# Minibinder variants against a Streptomyces STAS domain-containing protein

The target was a STAS domain-containing protein from Streptomyces.

Target sequence: MVISTRFDFPRAFVVAMWGRTDLETSERLDAVFDEAIASELPVIVDLAGLAFCDARLLGHLLAVRLRRTLILVGPSSDQLQCRFALTGAARVLEVQPGLTAALAHLSR

Starting binder sequence: QFFSWRLYYNLKRFQREDLRQEKRVFKKKVKKIKKSKKLTKEEKKRLEKKLKRLLKRILKSKKKTFKTYKEAMRQHNKKEKKEKKKQ

The two are predicted to dock like this:
């Protein structure tokens, strides 16, 4: 799993994720979401490159959603979409097709 | 929008399923290390210890995430009840 934080957007905490969640990336995931909450900014999480979402990642997304404005950039894998639907998370998570659209949504 | 306790319990069940699968993967990795003919006894011991530490850290991280989400849900639902009474 690869995680990249973007700092070139002054009005949002932007993070992108690729691959799949695994045992070795769990502490990086914790640190990234702790940082996102601490920023006090709206949060954009780009899931377009993510093949698999475990319960820990979904828990983080929901915890952020309860505390900050959260926008997701398109989960594209069937696994993520199915998990979001089956848990009911799809009803409470705002999804945009791309980073540009997500940033424009924040400007409304 | 609505954050129901059903969503919380669905997430909790999802976490239990993930934990079972992670433990299965852990057991397979330990078995592969023990059966290796390419690794010395010392290398096997070191790798097994490393895997056990990793599993412990993951379990701690999962507990923290779940606790954080539950508390956030509690605070959100309190706020929703208060705002619903004002309407």
């Amino acid at each position: 799993m690869v995680i990249s934080t973007r700092f070139d957007f002054p009005r949002a905490f932007v993070v992108a994720m690729w691959g799949r969640t695994d045992l070795e990336t769990s502490e990086r995931l914790d640190a990234v979401f702790d940082e996102a909450i601490a920023s006090e900014l709206p949060v954009i999480v780009d899931l377009a490159g993510l093949a698999f979402c475990d319960a820990r990642l979904l828990g983080h997304l929901l915890a952020v959603r309860l505390r900050r404005t959260l926008i997701l950039v398109g989960p594209s894998s069937d696994q993520l979409q199915c998990r979001f639907a089956l848990t009911g998370a799809a009803r409470v998570l705002e999804v945009q097709p791309g980073l540009t659209a997500a940033l424009a949504h924040l400007s409304r | 929008q609505f954050f129901s306790w059903r969503l919380y319990y669905n997430l909790k069940r999802f976490q239990r399923e993930d934990l079972r699968q992670e433990k299965r993967v852990f057991k397979k990795k330990v078995k592969k290390i023990k059966k290796s003919k390419k690794l010395t006894k010392e290398e096997k011991k070191r790798l097994e210890k490393k895997l056990k530490r990793l599993l412990k850290r993951i379990l701690k991280s999962k507990k923290k995430t779940f606790k954080t989400y539950k508390e956030a849900m509690r605070q959100h639902n309190k706020k929703e009840k208060k705002e619903k009474k004002k309407q």

All structures and effects described here are model predictions, and none has been checked by experiment.

## Side chains along helix 1

Val25→Glu changed a residue in the binder's first helix that had no persistent contact with the target. The variant's predicted binding was on par with that of the parent, the starting design, which was kept. Glutamate made no lasting contact either, so its charge probably had little to act on.

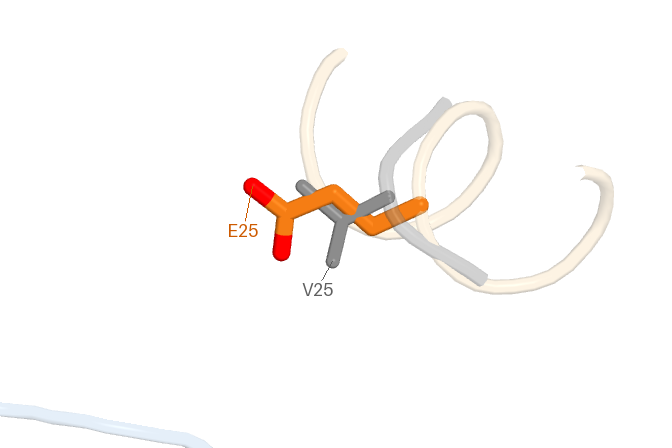
Close-up of Val25→Glu, with the old side chain gray and the new one orange; target residues, blue in the close-ups, are too distant to appear. Here and below, any dashes link polar atoms that lie close in one sampled model; only those that persist from model to model count as bonds in the text.

Lys29→Tyr replaced a helix 1 lysine that only grazed target Leu23. In silico, affinity declined relative to the parent, and Lys29 stayed. The tyrosine found no steady partner, but so small a change in contacts does not explain the decline.

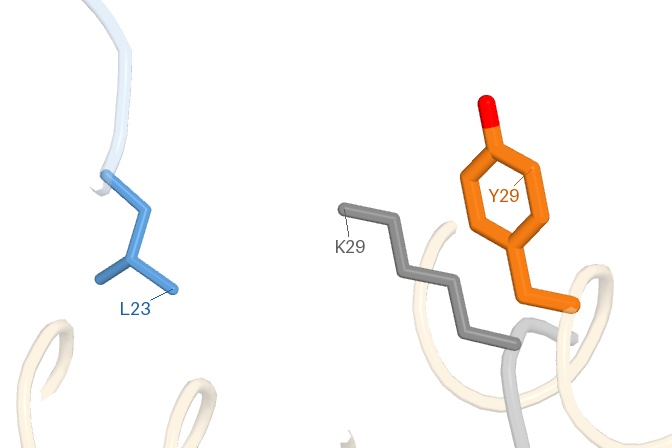
Close-up of Lys29→Tyr with target Leu23.

Phe14→Pro replaced a helix 1 ring that lay against target Asp54, Ala55, Leu58 and Arg83. Predicted recognition of the target was far poorer than in the parent, and the mutation was dropped. The variant could not be placed reliably on the target. Proline lacks both the broad ring and the backbone NH that a helix needs, so packing and helix shape may both have suffered.

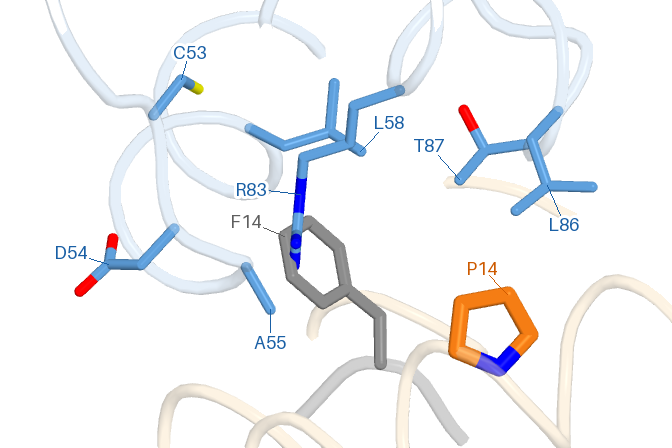
Close-up of Phe14→Pro with target Asp54, Ala55, Leu58, Arg83 and their neighbors.

## Around target Leu23, Glu27 and Arg83

Arg57→Lys altered a helix 2 residue that packed against target Glu27 and formed a salt bridge with it. Computed affinity held steady, and the parent was retained. The lysine rested on target Leu23 instead, suggesting that this particular salt bridge was dispensable.

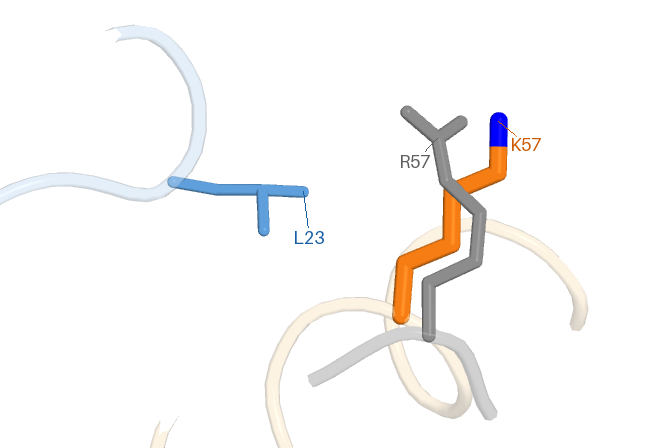
Close-up of Arg57→Lys with target Leu23, the old binder superimposed on the new pose.

Glu17→Trp replaced the helix 1 partner in a salt bridge with target Arg83. Calculations indicated that the mutation was neutral toward complex formation, and it was not adopted. Tryptophan packed against the same arginine, while binder Leu11 lost contact with target Ala55. An aromatic face can pair well with arginine, which may have offset the losses.

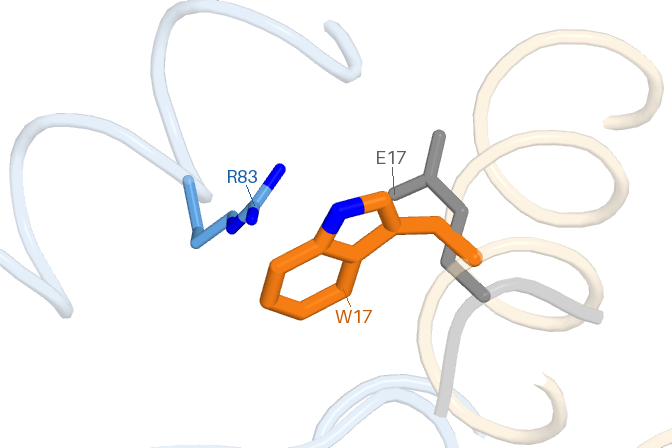
Close-up of Glu17→Trp with target Arg83.

Ser61→Phe changed a small helix 2 residue that hydrogen-bonded to target Asp30. It was expected to weaken binding, so Ser61 remained. The phenylalanine touched target Leu23, Ser26, Glu27 and Arg56, and its backbone hydrogen-bonded to that arginine. Despite the broader contact, a bulky nonpolar ring probably suited this largely polar patch less well than a hydroxyl.

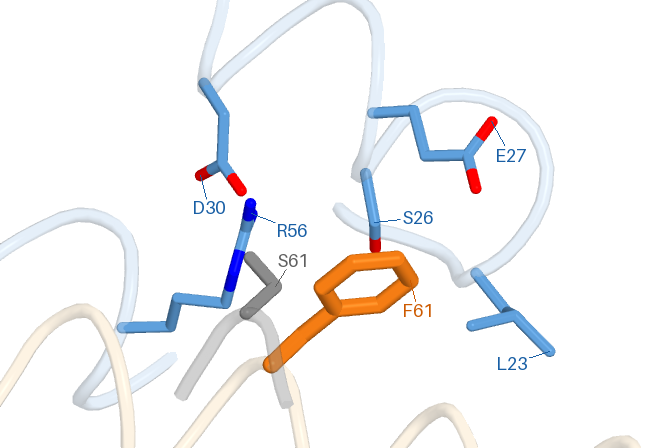
Close-up of Ser61→Phe with target Leu23, Ser26, Glu27, Asp30 and Arg56.

Leu54→Asn replaced a helix 2 leucine resting on target Leu23 and Glu24. Modelled binding matched that of the parent, which stayed in place. Asparagine had no consistent contact, while binder Gln1 gained a hydrogen bond to target Arg65. The leucine's packing apparently contributed little, or its loss was compensated.

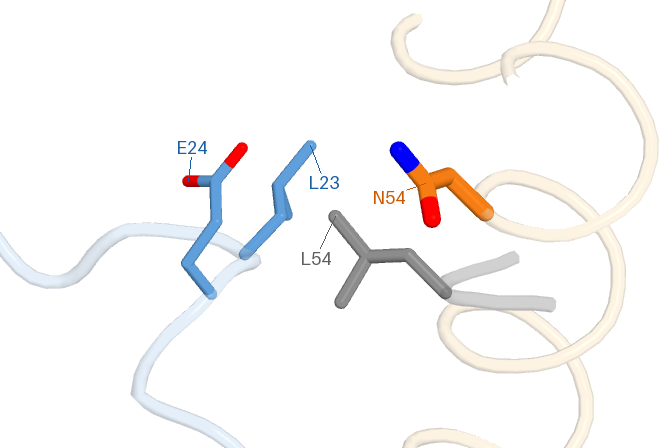
Close-up of Leu54→Asn with target Leu23 and Glu24.

## Helix 1 against target Thr87 and Asp54

Leu7→Gln changed a helix 1 residue that packed against target Leu62, Thr87, Gly88 and Ala89. In silico, affinity improved, and this variant became the parent. Gln7 kept only the contacts with target Thr87 and Gly88, and the binder shifted. Binder Phe3 left target Arg65, Leu66 and Val92, while binder Asn10 and Phe14 reached target Leu86 and binder Leu11 reached target Thr87. The gain may have come from this reseating more than from the glutamine's own contacts.

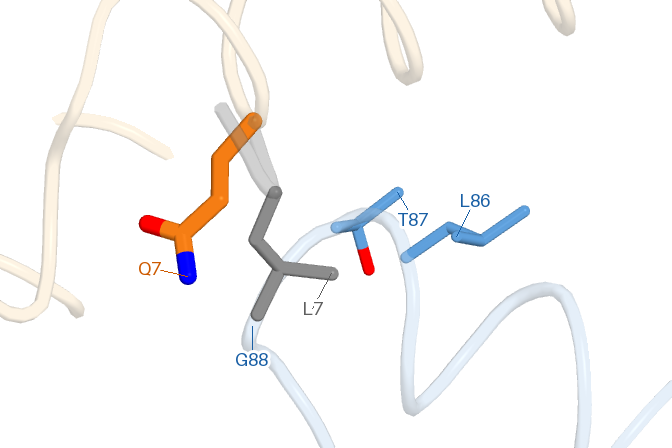
Close-up of Leu7→Gln with target Leu86, Thr87 and Gly88, the old binder superimposed on the new pose.

Asp18→Lys reversed the charge of a helix 1 residue that packed on target Asp54, hydrogen-bonded to the backbone of target Ala55 and formed a salt bridge with target Arg83. Predicted recognition was much poorer than in the parent, and Asp18 was kept. No dependable binding arrangement emerged. Lysine cannot accept a backbone hydrogen bond or pair with arginine, which likely outweighed any attraction to target Asp54.

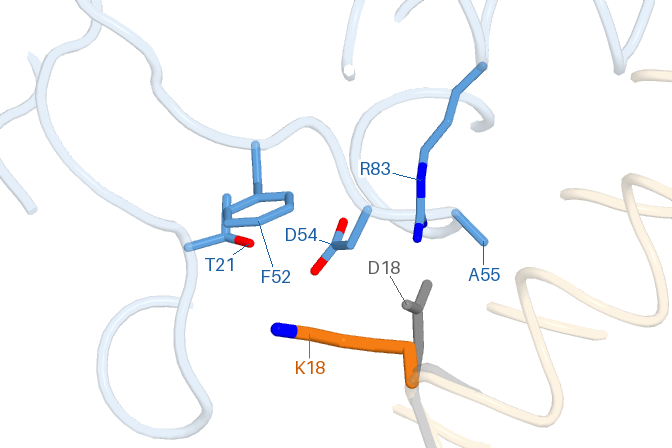
Close-up of Asp18→Lys with target Thr21, Phe52, Asp54, Ala55 and Arg83.

Gln7→Glu put a negative charge on the side chain lying against target Thr87 and Gly88. Computed affinity fell, and the mutation was set aside. Glutamate kept those contacts and added a salt bridge to target Arg91, but binder Glu17 lost its bridge to target Arg83 and binder Met73 left target Gly88. The new ion pair may not have repaid the cost of partly burying a charge.

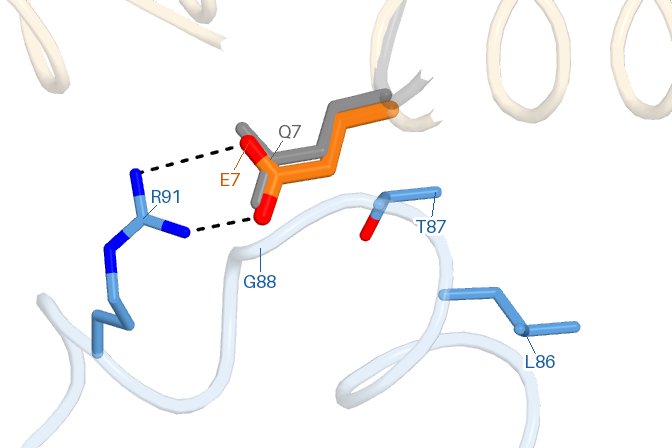
Close-up of Gln7→Glu with target Leu86, Thr87, Gly88 and Arg91.

Asp18→Val placed a nonpolar side chain where the aspartate had engaged target Asp54, Ala55 and Arg83. Calculations indicated that it strongly disfavored complex formation, so the parent stood. The variant's placement on the target was uncertain. Together with the lysine result, this suggested that the carboxylate's polar interactions anchored this part of helix 1.

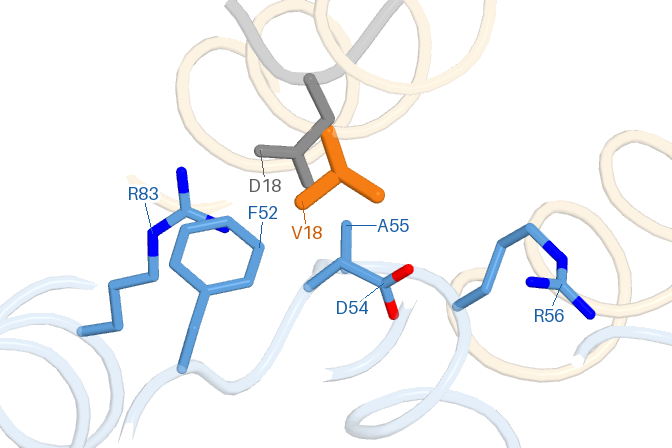
Close-up of Asp18→Val with target Phe52, Asp54, Ala55, Arg56 and Arg83, the variant superimposed on the parent's pose.

Gln7→Arg introduced a positive charge at the contact with target Thr87 and Gly88. It was expected to weaken binding greatly and was not carried forward. Arginine kept that packing but sat close to target Arg91, and binder His76 lost its hydrogen bond to that residue's backbone. Repulsion probably added to the cost of placing either charge here.

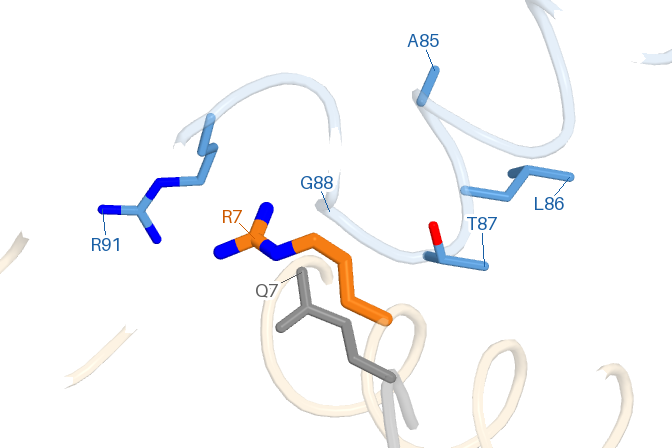
Close-up of Gln7→Arg with target Ala85, Leu86, Thr87, Gly88 and Arg91.

## Helix 2 and the Glu22 side chain

Tyr69→Ile replaced a helix 2 tyrosine that packed against target Leu62 and Thr87 and hydrogen-bonded to the threonine's backbone. Predicted binding was far weaker than that of the parent, and the tyrosine stayed. The complex had no well-defined pose. Isoleucine is shorter and has no hydroxyl, so it presumably could supply neither the reach nor the hydrogen bond.

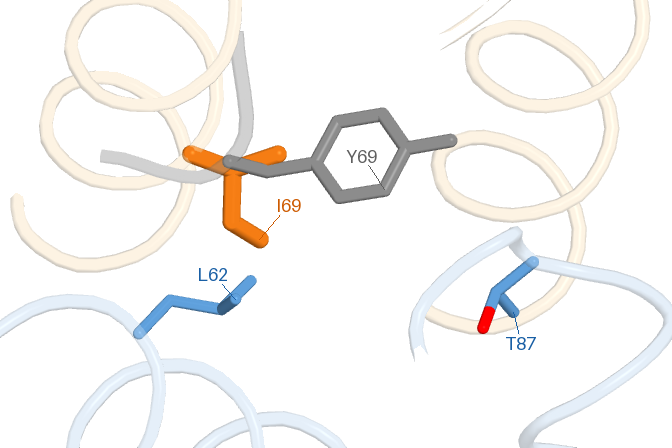
Close-up of Tyr69→Ile with target Leu62 and Thr87.

Glu22→Ser removed a helix 1 negative charge that sat near the like charge of target Asp54. In silico, affinity declined, and the parent was unchanged. Serine made no stable contact. Binder Phe14 moved from target Leu86 and Thr87 toward Asp54 and Ala55, and binder Asn10 took over from Leu11 against target Thr87. Any relief of repulsion may have been outweighed by this repacking, or by serine's weaker preference for helices.

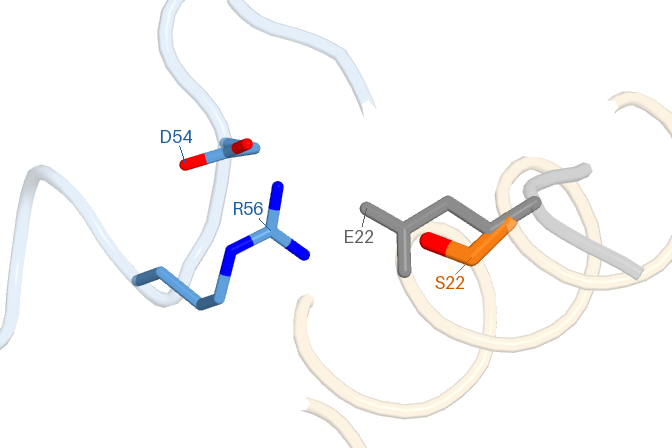
Close-up of Glu22→Ser with target Asp54 and Arg56.

Ala72→Ser added a hydroxyl to a helix 2 residue nestled against target Leu62 and Leu66. Modelled recognition was far poorer than in the parent, so Ala72 was retained. No convincing docked arrangement was found. A hydroxyl pressed against leucines would give up water without gaining a partner, a plausible reason for so large an effect.

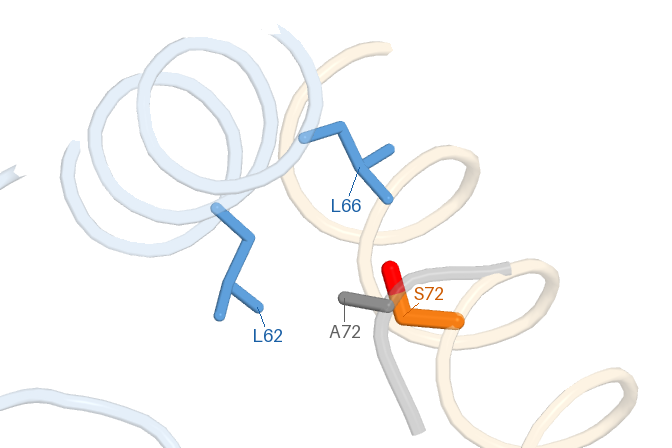
Close-up of Ala72→Ser with target Leu62 and Leu66, the variant superimposed on the parent's pose.

His76→Gln changed a helix 2 residue that hydrogen-bonded to the backbone of target Arg91 and packed on target Val92. Computed affinity rose, and the variant became the new parent, carrying Leu7→Gln + His76→Gln. Glutamine kept the packing but not the hydrogen bond, so the contacts leave the gain unexplained.

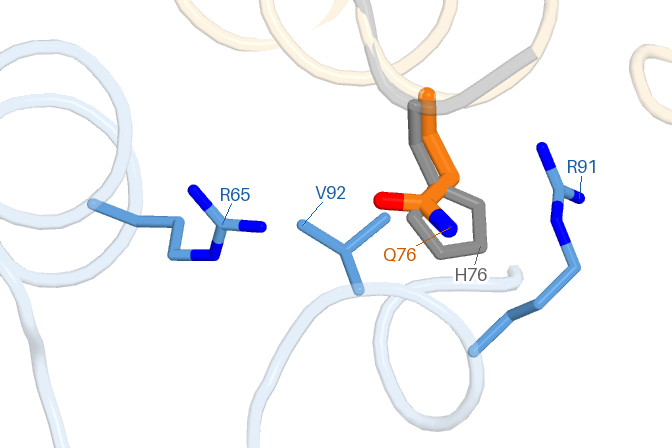
Close-up of His76→Gln with target Arg65, Arg91 and Val92.

## Helix 1 beside target Leu58 and Gly88

Leu11→Phe enlarged a helix 1 residue that touched only target Thr87 in the parent. Calculations indicated that it favored complex formation, and it joined the parent. The ring reached target Ala55 and Leu58 as well as Thr87, probably filling this mostly nonpolar patch better.

Elsewhere, binder Gln7 gained a hydrogen bond to target Arg91, binder Gln15 met target Ala55, and binder Met73 met target Leu62. Binder Phe2, Glu17 and Ser61 lost their respective contacts with target Arg91, Arg83 and Arg56.

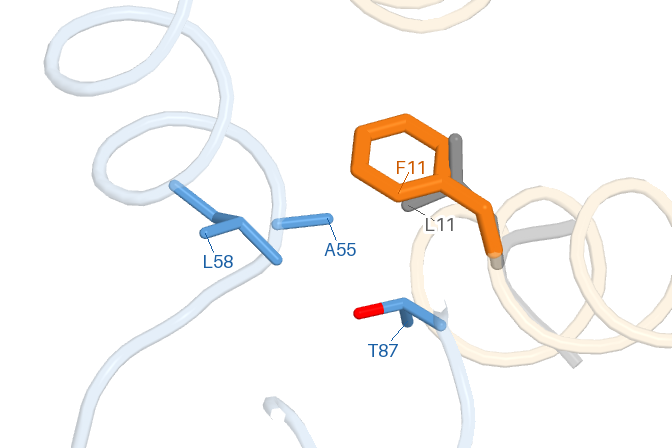
Close-up of Leu11→Phe with target Ala55, Leu58 and Thr87.

Gln7→Leu restored the starting residue where glutamine now packed on target Thr87 and Gly88 and hydrogen-bonded to target Arg91. It was expected to leave binding about as it was, and Gln7 was kept. Leucine retained the packing without the hydrogen bond, and binder Arg57 no longer sat near target Arg56. Glutamine's earlier advantage therefore seemed to depend on the surrounding design: with binder Phe11 and Gln76 present, either neutral residue served.

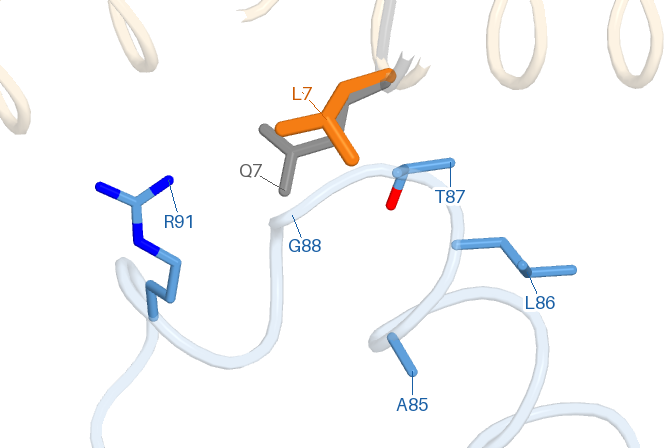
Close-up of Gln7→Leu with target Ala85, Leu86, Thr87, Gly88 and Arg91.

## The interface as a whole

The best design carried Leu7→Gln + Leu11→Phe + His76→Gln. It was predicted to bind far better than the starting design, with a confidently modelled interface.

Final binder sequence: QFFSWRQYYNFKRFQREDLRQEKRVFKKKVKKIKKSKKLTKEEKKRLEKKLKRLLKRILKSKKKTFKTYKEAMRQQNKKEKKEKKKQ

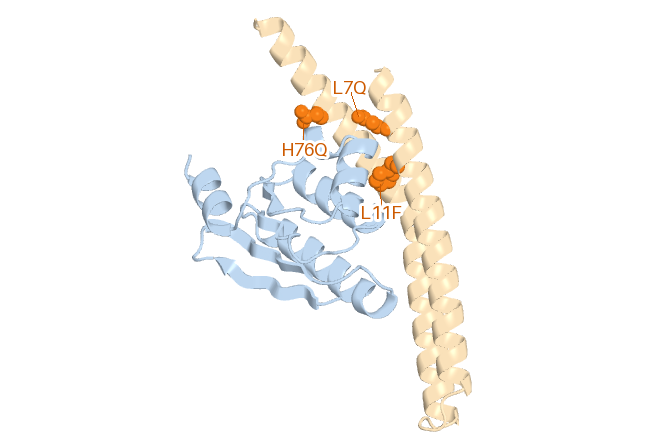
The whole final complex, with the target pale blue, the binder pale orange and the side chains that differ from the start shown as orange spheres.

On helix 1, the predictions favored aromatic residues at binder positions 11 and 14, covering target Ala55, Leu58, Arg83, Leu86 and Thr87. They favored aspartate at position 18, to engage target Arg83 and the backbone of target Ala55, and an uncharged residue at position 7. Binder Glu22 was preferred to serine despite the nearby like charge.

On helix 2, they favored tyrosine at position 69 against target Leu62 and Thr87, a small nonpolar alanine at position 72 against target Leu62 and Leu66, and glutamine over histidine at position 76. Binder positions 17, 25, 54 and 57 each tolerated the substitution tried.

The predictions argued most strongly against proline at binder position 14, arginine at 7, and replacing Asp18, Tyr69 or Ala72 with the residues tried. They also disfavored glutamate at position 7 and aromatic rings at 29 and 61. An added salt bridge or broader contact did not by itself bring stronger predicted binding.